A tyrosine in a loop, followed by a proline, was the landmark of this binding site, and several antibody side chains gathered around the pair. The target was a heavy-metal-associated domain-containing protein from Allomuricauda, possibly just one domain of it, and the binder was an antibody Fv. All structures were predicted, and each effect described comes from a computed assessment of the interface, not from a measurement.

Target sequence: MSFLSKNIVPDTRGRIFTTNAETMDDLAEIKRQLLKMKGIDDVTIDHKKYPKELVVRTNRMVSVENIQKEVGKLGFDILSKGIFAI

Starting design: VH: EVQLVESGGGLVQPGGSLRLSCSASGFIFSQKNMHWVRQVPGKGLVWISFTRGARPKTAYADSVRGRFIISRDNAKNTLYLEMNNLRGEDTAVYYCARDILWIFDWGQGTLVTVSS VL: DIQLTQSPDSLAVSLGERATINCKSSQSFDKDDGRGNLLNWYQQRPGQPPRLLIHWASNRASGVPDRFSGSGFGTDFTLTITSLQAEDVAIYYCQQIYYGIATFGQGTKLEIK

In silico complex, binder last:
Amino acid sequence: MSFLSKNIVPDTRGRIFTTNAETMDDLAEIKRQLLKMKGIDDVTIDHKKYPKELVVRTNRMVSVENIQKEVGKLGFDILSKGIFAI
Amino acid sequence: EVQLVESGGGLVQPGGSLRLSCSASGFIFSQKNMHWVRQVPGKGLVWISFTRGARPKTAYADSVRGRFIISRDNAKNTLYLEMNNLRGEDTAVYYCARDILWIFDWGQGTLVTVSS
Amino acid sequence: DIQLTQSPDSLAVSLGERATINCKSSQSFDKDDGRGNLLNWYQQRPGQPPRLLIHWASNRASGVPDRFSGSGFGTDFTLTITSLQAEDVAIYYCQQIYYGIATFGQGTKLEIK
Repeated sequence: MSFLSKNIVPDTRGRIFTTNAETMDDLAEIKRQLLKMKGIDDVTIDHKKYPKELVVRTNRMVSVENIQKEVGKLGFDILSKGIFAI
Repeated sequence: EVQLVESGGGLVQPGGSLRLSCSASGFIFSQKNMHWVRQVPGKGLVWISFTRGARPKTAYADSVRGRFIISRDNAKNTLYLEMNNLRGEDTAVYYCARDILWIFDWGQGTLVTVSS
Repeated sequence: DIQLTQSPDSLAVSLGERATINCKSSQSFDKDDGRGNLLNWYQQRPGQPPRLLIHWASNRASGVPDRFSGSGFGTDFTLTITSLQAEDVAIYYCQQIYYGIATFGQGTKLEIK
């Protein structure tokens, strides 16, 4: 996995994540928790898709693993779009 | 190493009850959605039920709704399936599965036989 | 409710030859941006639990040989096995999950001719 596959760097477009969270209430809670993380500026929910997507923008380098851990504490999975590691 | 070990299968009479267990290790059980899937010998896989790791939610296949109860004990890393009012068509190998982003990891299965 | 229909129900293929298994879904998951590839393939050898082969239509799982490949988008998906080996004798299942509910195809039995 490359450095960018494991880390988000600042980018105005942000990084797209896919999640198995499905309801607006669950997606809102993920957004709330992610926004508490140091370096995360914005989280935008795209609930029109299935599976659901979130766009995360940062103001510094943020680890994908740390995002996955925080979302996991809520009982959901999240994966950077186009990166499938199992 | 992820391990899922089902137990509690056996022979039961029609109308009887049985409780299956699935002991989980090698991952944070409380964070993961868990499923039961069954397979009649010689036939295909049929999904039965799931339960979420957090923010409670369950669902059931129509064939078992009202008769089967899925539950979990996160402190014991154990998934359960309480099966009531069993019928002959419930005879199957029952698999426990961990769900990560809709991808299943499977246990070895436990056989339930419903016969007079 | 999603329905998955596999074809054929069974097939026999000579060692070293190519096997093709199709799965058709009653529902496309992503009509707008091209992410209609949420479909997994499992292999079940005799007497064993299912094993993941392909996830998200085309991604091989760890430890799965290169001779297994998947393709498809929307409602039509294909599992291809090239250079068939004896250990590939199994039943193959496609699978989707929608709002927690998993659906499996009826299975395709692969035998050596």

Numbering runs sequentially along each chain, not by an antibody scheme. Residues given without a heavy-chain or light-chain label belong to the target. Each design was compared with the template, the best design up to that point.

## Design 1: Three positions on two chains

Heavy-chain Arg52Tyr with light-chain Tyr98Ser and Tyr99Trp made predicted binding much weaker. In CDR-H2, the arginine had formed a salt bridge with Asp26 and lain against Phe76, whereas the neutral tyrosine only grazed Glu22. In CDR-L3, the serine lost touch with Tyr50. The tryptophan still met Glu22 and Tyr50, but without the old hydrogen bonds to them and to Lys52. Any of these losses could have contributed.

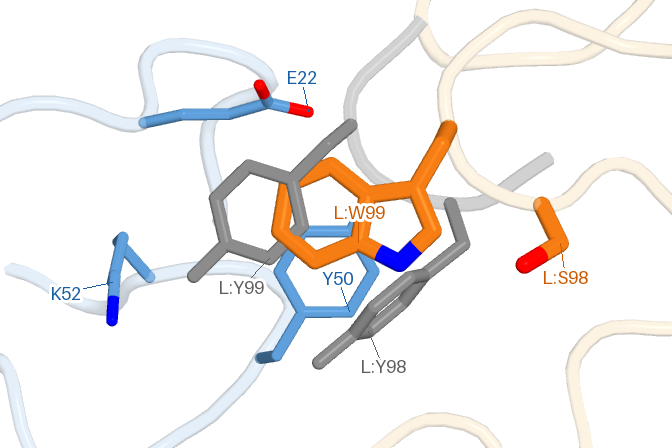
Light-chain Tyr99Trp and Tyr98Ser near Glu22, Tyr50 and Lys52, with old side chains in gray, new ones in orange and target residues in blue. Throughout, dashed lines are the polar contacts of just the one model drawn; the text counts only contacts that most of the models share.

## Design 2: Isoleucine in CDR-L3

With light-chain Tyr98Ile alone, the modelled interface deteriorated. Both side chains rested against Tyr50, although a branched aliphatic group may suit that ring less well than another aromatic does. A salt bridge between light-chain Asp33 and Lys81 also disappeared.

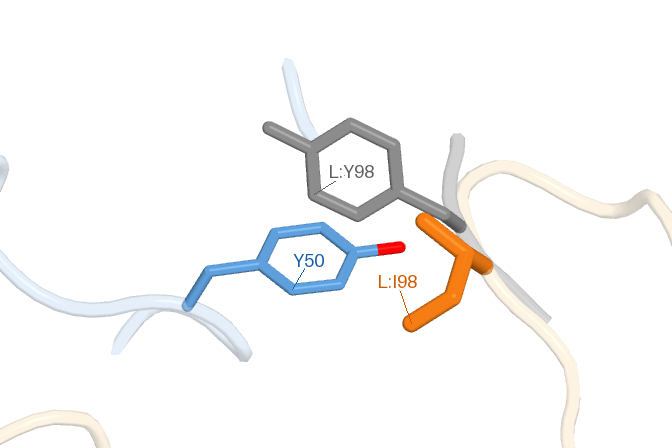
Light-chain Tyr98Ile beside Tyr50.

## Design 3: Substitutions in three loops

Heavy-chain Ile103His with light-chain Leu38Ile and Tyr99Ser left predicted binding about the same. The histidine gave up a marginal contact with Ile86, while the new isoleucine in CDR-L1 settled against Pro51. The serine lost the tyrosine's ring contacts and its hydrogen bond to Lys52, but kept the backbone hydrogen bonds to Glu22 and Tyr50 and added another bond to Glu22. Gains and losses may have cancelled.

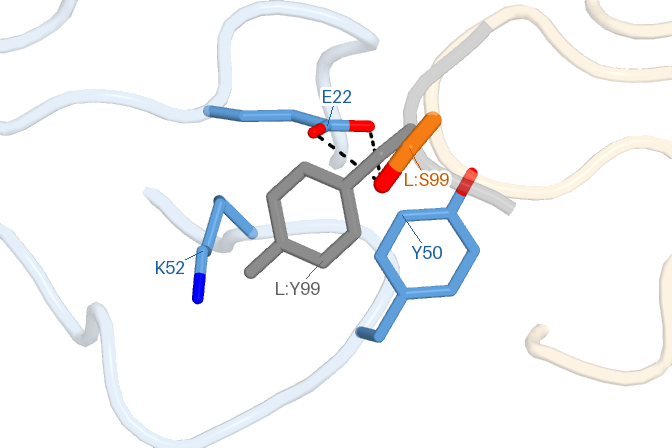
Light-chain Tyr99Ser with Glu22, Tyr50 and Lys52.

## Design 4: A different ring in CDR-H3

Heavy-chain Trp102Phe was predicted to bind more tightly and became the template. The tryptophan had covered Thr18, Thr19, Asn20 and Pro51. The phenylalanine left the threonines, kept Asn20 and Pro51, and reached Tyr50, so the smaller ring may have fitted better beside the tyrosine and proline. The bridge from light-chain Asp33 to Lys81 was lost here too, which suggests that it was dispensable.

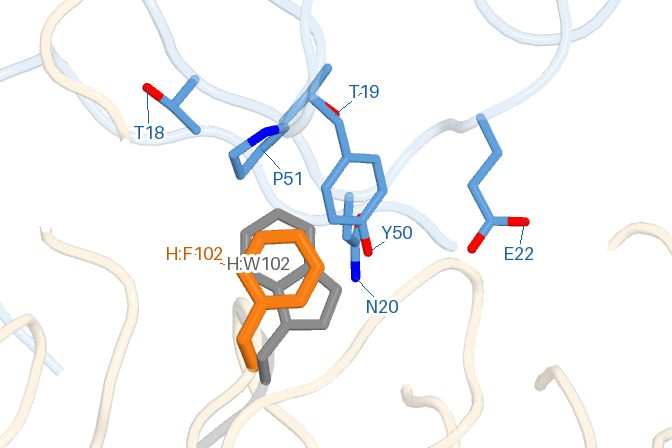
Heavy-chain Trp102Phe among Thr18, Thr19, Asn20, Glu22, Tyr50 and Pro51.

## Design 5: Glycine in CDR-L1

Light-chain Leu38Gly made no appreciable difference to the modelled interface. Removing the side chain ended a contact with Pro51, while light-chain His55, in the framework, gained one with Ile86. The leucine apparently contributed little that could not be made up elsewhere.

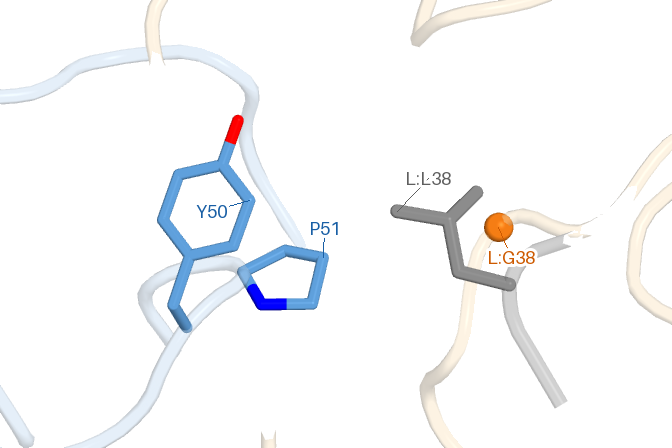
Light-chain Leu38Gly near Tyr50 and Pro51.

## Design 6: CDR-H2 and CDR-L3 together

Predicted binding was weaker after heavy-chain Arg52Lys and Ala54Gly were combined with light-chain Tyr98His. The lysine stayed against Phe76 but traded the Asp26 salt bridge for a hydrogen bond to the Gly75 backbone. The glycine, like the alanine, only skimmed Leu74 and Gly75, and the histidine still met Tyr50. Nearby, light-chain Tyr99 and Gly100 lost hydrogen bonds to Lys52 and Glu22, respectively. No one substitution could be singled out.

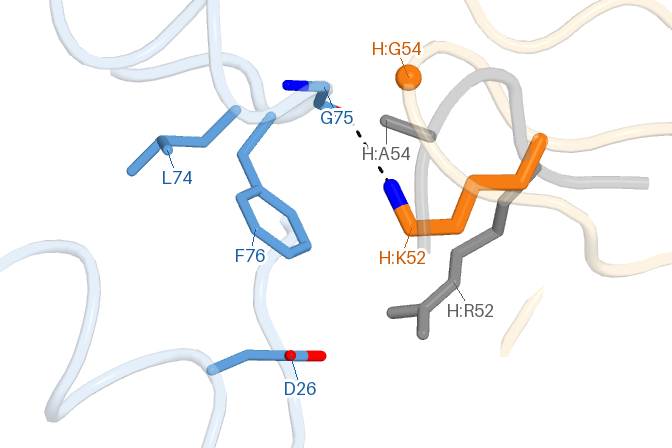
Heavy-chain Arg52Lys and Ala54Gly with Asp26, Leu74, Gly75 and Phe76.

## Design 7: Methionine in CDR-L3

The modelled interface was essentially unchanged by light-chain Ile97Met. Both hydrophobic side chains lay at the fringe of Tyr50, where a change of shape presumably had little to gain or lose.

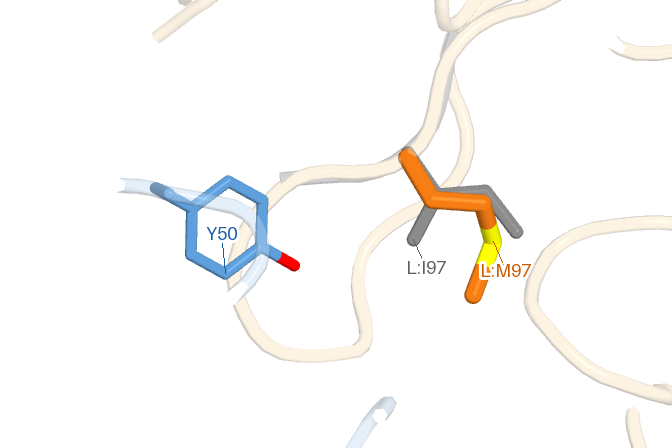
Light-chain Ile97Met near Tyr50.

## Design 8: Leucine in CDR-H1

Heavy-chain Gln31Leu was predicted to bind more weakly. The glutamine had sat against Gly72, near the end of a target helix, but the leucine only brushed Gly72, Lys73 and Gly75. Heavy-chain Arg52 also lost contact with Phe76. Exposed backbone and a lysine offer little hydrophobic surface, which may be why the unbranched, polar side chain fared better.

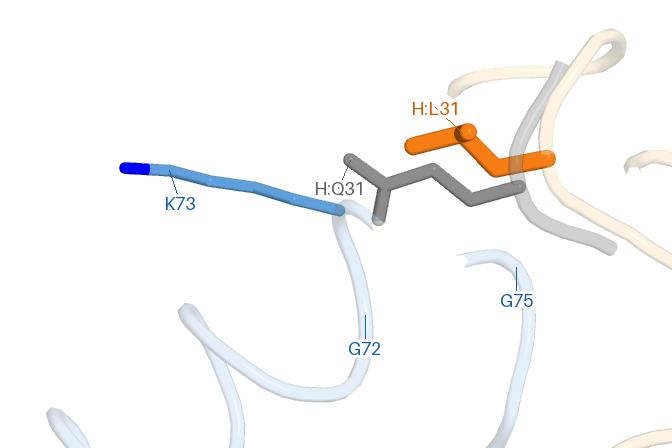
Heavy-chain Gln31Leu beside Gly72, Lys73 and Gly75.

## Design 9: Methionine in CDR-H3

With heavy-chain Leu101Met the modelled interface improved, and this design became the template. Both residues lay across the target's strands, touching Thr18, Thr19, Asn20, Asp77 and Leu79, with a backbone hydrogen bond to Asp77. Elsewhere, light-chain Trp56 lost contact with Thr18. The contacts did not explain the gain, though a flexible methionine may follow this surface more comfortably than a branched leucine.

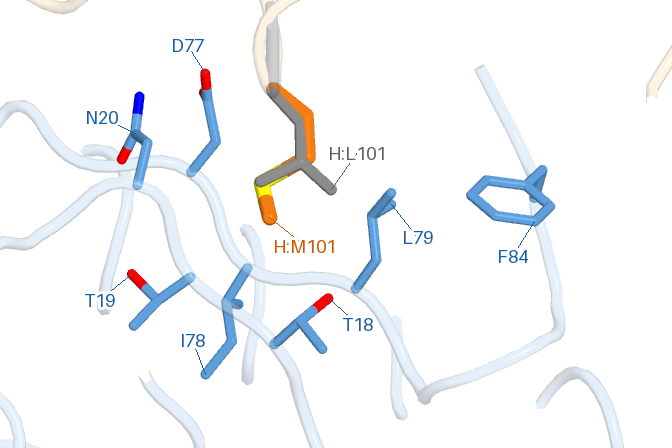
Heavy-chain Leu101Met among Thr18, Thr19, Asn20, Asp77, Ile78, Leu79 and Phe84.

## Design 10: Three light-chain positions

Light-chain Asp32Tyr, Tyr99Leu and Gly100Ile together weakened predicted binding. The new tyrosine in CDR-L1 reached Tyr50, where the aspartate had only grazed Lys48 and Lys49. The leucine kept the backbone hydrogen bond to Tyr50 but lost the old side chain's contacts with Glu22, Tyr50 and Lys52. The isoleucine touched Glu22 without the glycine's backbone hydrogen bond, and heavy-chain Phe102 parted from Tyr50. Aliphatic groups may have been poor replacements for polar interactions on this charged patch.

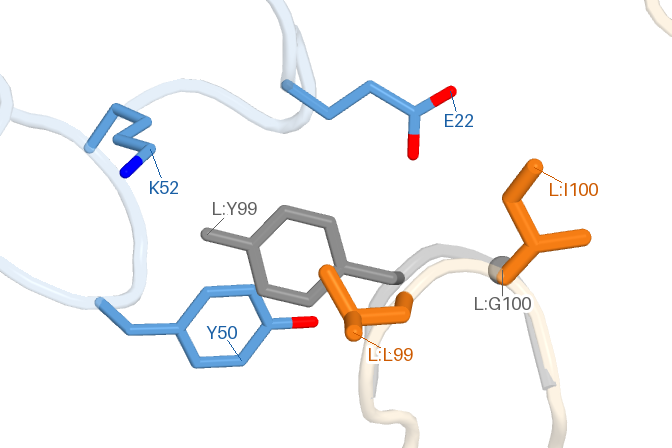
Light-chain Tyr99Leu and Gly100Ile with Glu22, Tyr50 and Lys52.

## Design 11: Tryptophan in CDR-L3

On its own, light-chain Tyr99Trp left predicted binding about level. The indole covered Glu22, Tyr50 and Lys52 as the tyrosine had, and the backbone hydrogen bond to Tyr50 survived. Losing the hydrogen bond to Lys52, and the contact between heavy-chain Phe102 and Tyr50, carried no evident cost. In hindsight, the large decline in design 1 probably owed more to the other substitutions or to their combination, although the template had since changed.

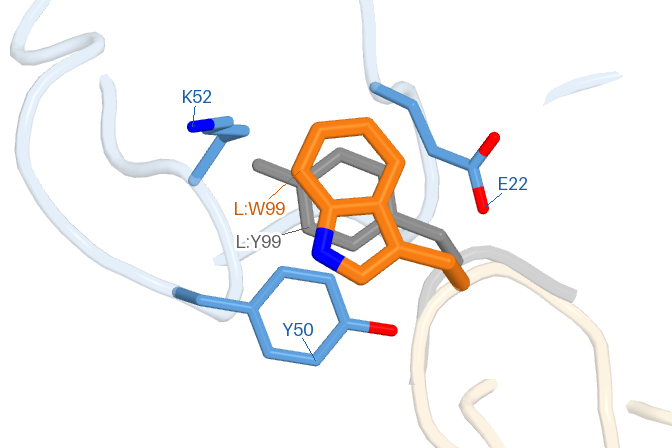
Light-chain Tyr99Trp beside Glu22, Tyr50 and Lys52.

## Design 12: Three heavy-chain positions

Heavy-chain Gly53Ala, Asp99Glu and Ile100Tyr gave stronger predicted binding, and all were carried into the new template. In CDR-H2, the alanine reached Gly75, where the glycine had made no lasting contact. In CDR-H3, the longer glutamate formed a hydrogen bond to Asn20, though it remained near the like-charged Asp77. The tyrosine lay against Asp77 and Ile86, whereas the isoleucine had only grazed Asp77.

The neighbours adjusted too: heavy-chain Met101 exchanged Asn20 for Ile78, and heavy-chain Phe102 exchanged Tyr50 for Thr19. Each longer side chain seemed to close a gap, but the credit belonged to the set.

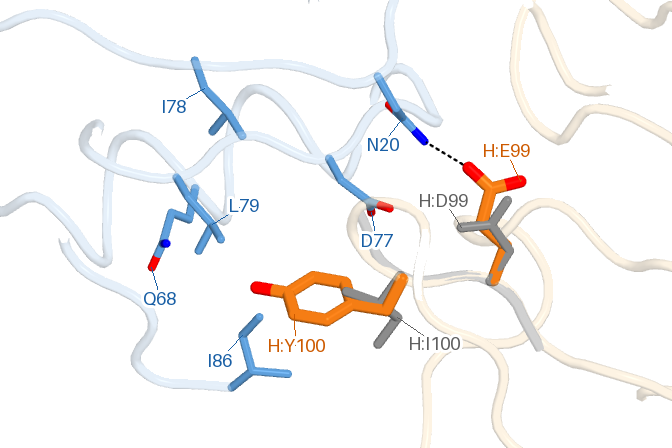
Heavy-chain Ile100Tyr and Asp99Glu with Asn20, Gln68, Asp77, Ile78, Leu79 and Ile86.

## Design 13: Glycine, arginine and phenylalanine

The modelled interface deteriorated with heavy-chain Ala54Gly plus light-chain Tyr98Arg and Tyr99Phe. The alanine had by now been resting against Gly75 and Phe76, but the glycine only skimmed Leu74 and Gly75. The arginine maintained contact with Tyr50. The phenylalanine retained only Glu22, losing the contacts and hydrogen bonds with Tyr50 and Lys52. Heavy-chain Arg52 also lost a salt bridge to Glu22. Both chains seemed to loosen, and the cause could not be isolated.

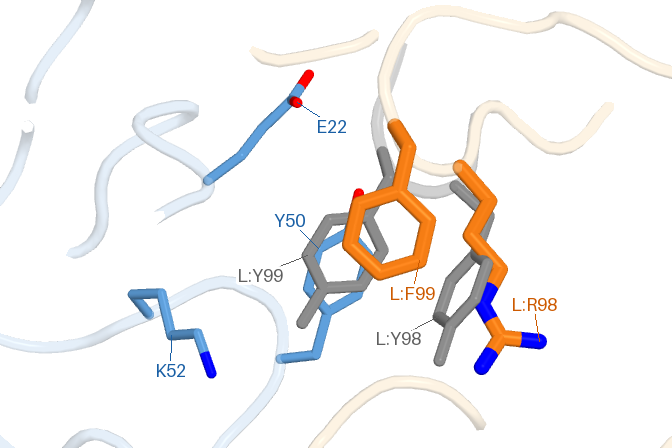
Light-chain Tyr99Phe and Tyr98Arg near Glu22, Tyr50 and Lys52.

## Design 14: Lysine in CDR-H2

Heavy-chain Arg52Lys alone was predicted to bind about as tightly as the template. The arginine had formed salt bridges with Glu22 and Asp26. The lysine kept only the one to Glu22, and heavy-chain Lys57 lost its own bridge to that residue. A positive charge near this acidic patch may have mattered more than the exact pairing.

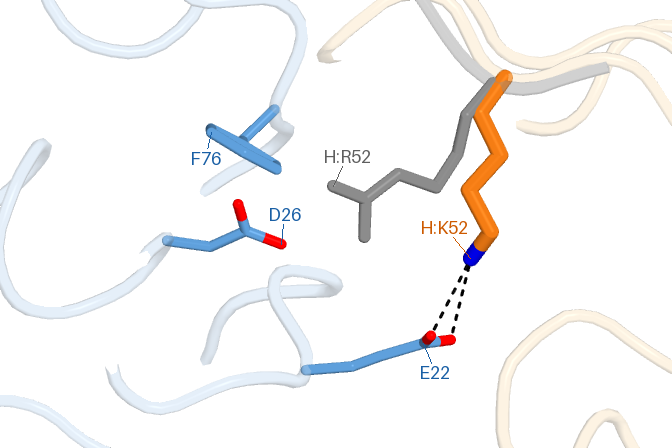
Heavy-chain Arg52Lys with Glu22, Asp26 and Phe76.

## Design 15: CDR-H3 and CDR-L3 together

Heavy-chain Phe102Ser and Ile103Met with light-chain Ile97Leu led to weaker predicted binding. The serine lost the ring's contacts with Thr19, Asn20 and Pro51. The methionine gave up a faint contact with Ile86, and the leucine preserved a backbone hydrogen bond to Tyr50. Heavy-chain Tyr100 and Met101 also drew away from Ile86 and Ile78, respectively. Removal of the ring was the likeliest cause, though it was not tested alone.

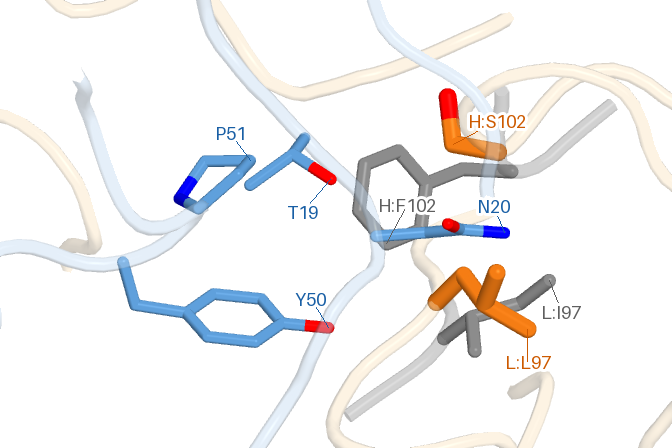
Heavy-chain Phe102Ser and light-chain Ile97Leu with Thr19, Asn20, Tyr50 and Pro51.

## What the predictions favored

The best design overall was design 12, carrying heavy-chain Gly53Ala, Asp99Glu, Ile100Tyr, Leu101Met and Trp102Phe with the original light chain. Its predicted binding was much stronger than that of the starting design, and its interface was modelled with confidence.

Final design: VH: EVQLVESGGGLVQPGGSLRLSCSASGFIFSQKNMHWVRQVPGKGLVWISFTRAARPKTAYADSVRGRFIISRDNAKNTLYLEMNNLRGEDTAVYYCAREYMFIFDWGQGTLVTVSS VL: DIQLTQSPDSLAVSLGERATINCKSSQSFDKDDGRGNLLNWYQQRPGQPPRLLIHWASNRASGVPDRFSGSGFGTDFTLTITSLQAEDVAIYYCQQIYYGIATFGQGTKLEIK

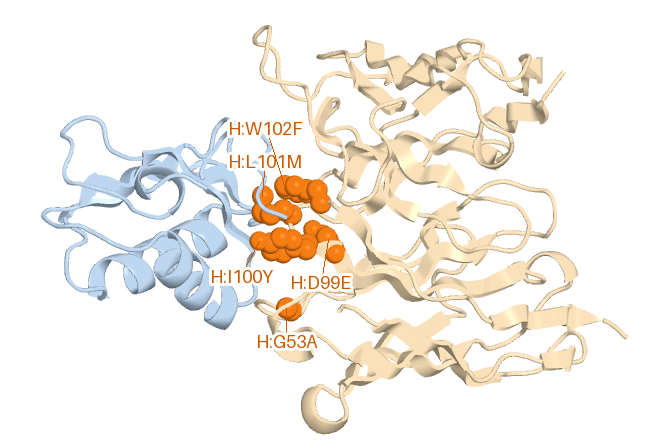
The whole final complex, with the target in pale blue, the binder in pale orange and side chains that differ from the start as orange spheres.

At the centre of the site, the predictions favored methionine at heavy-chain 101, lying over the strands with its backbone bonded to Asp77, and phenylalanine at heavy-chain 102, against Asn20 and Pro51. Alanine, glutamate and tyrosine at heavy-chain 53, 99 and 100 were favored as a group.

The target's acidic residues were matched by positive charge: heavy-chain Lys32 faced Asp77, while heavy-chain Arg55, Lys57 and either arginine or lysine at heavy-chain 52 served the patch formed by Glu22 and Asp26. Beside Tyr50, the predictions favored tyrosine at light-chain 98 and accepted tyrosine or tryptophan at light-chain 99, or serine in one combination, each keeping a backbone hydrogen bond to Tyr50. Light-chain His55 and Trp56 covered Phe84 but were never varied, and light-chain 38 and 97 tolerated the single changes tried.

The clearest substitutions to avoid were leucine at heavy-chain 31 and isoleucine at light-chain 98. With less certainty, because they came in combinations, the predictions also argued against removing the charge at heavy-chain 52, the methyl group at heavy-chain 54 or the ring at heavy-chain 102, and against purely nonpolar side chains at light-chain 99 and 100.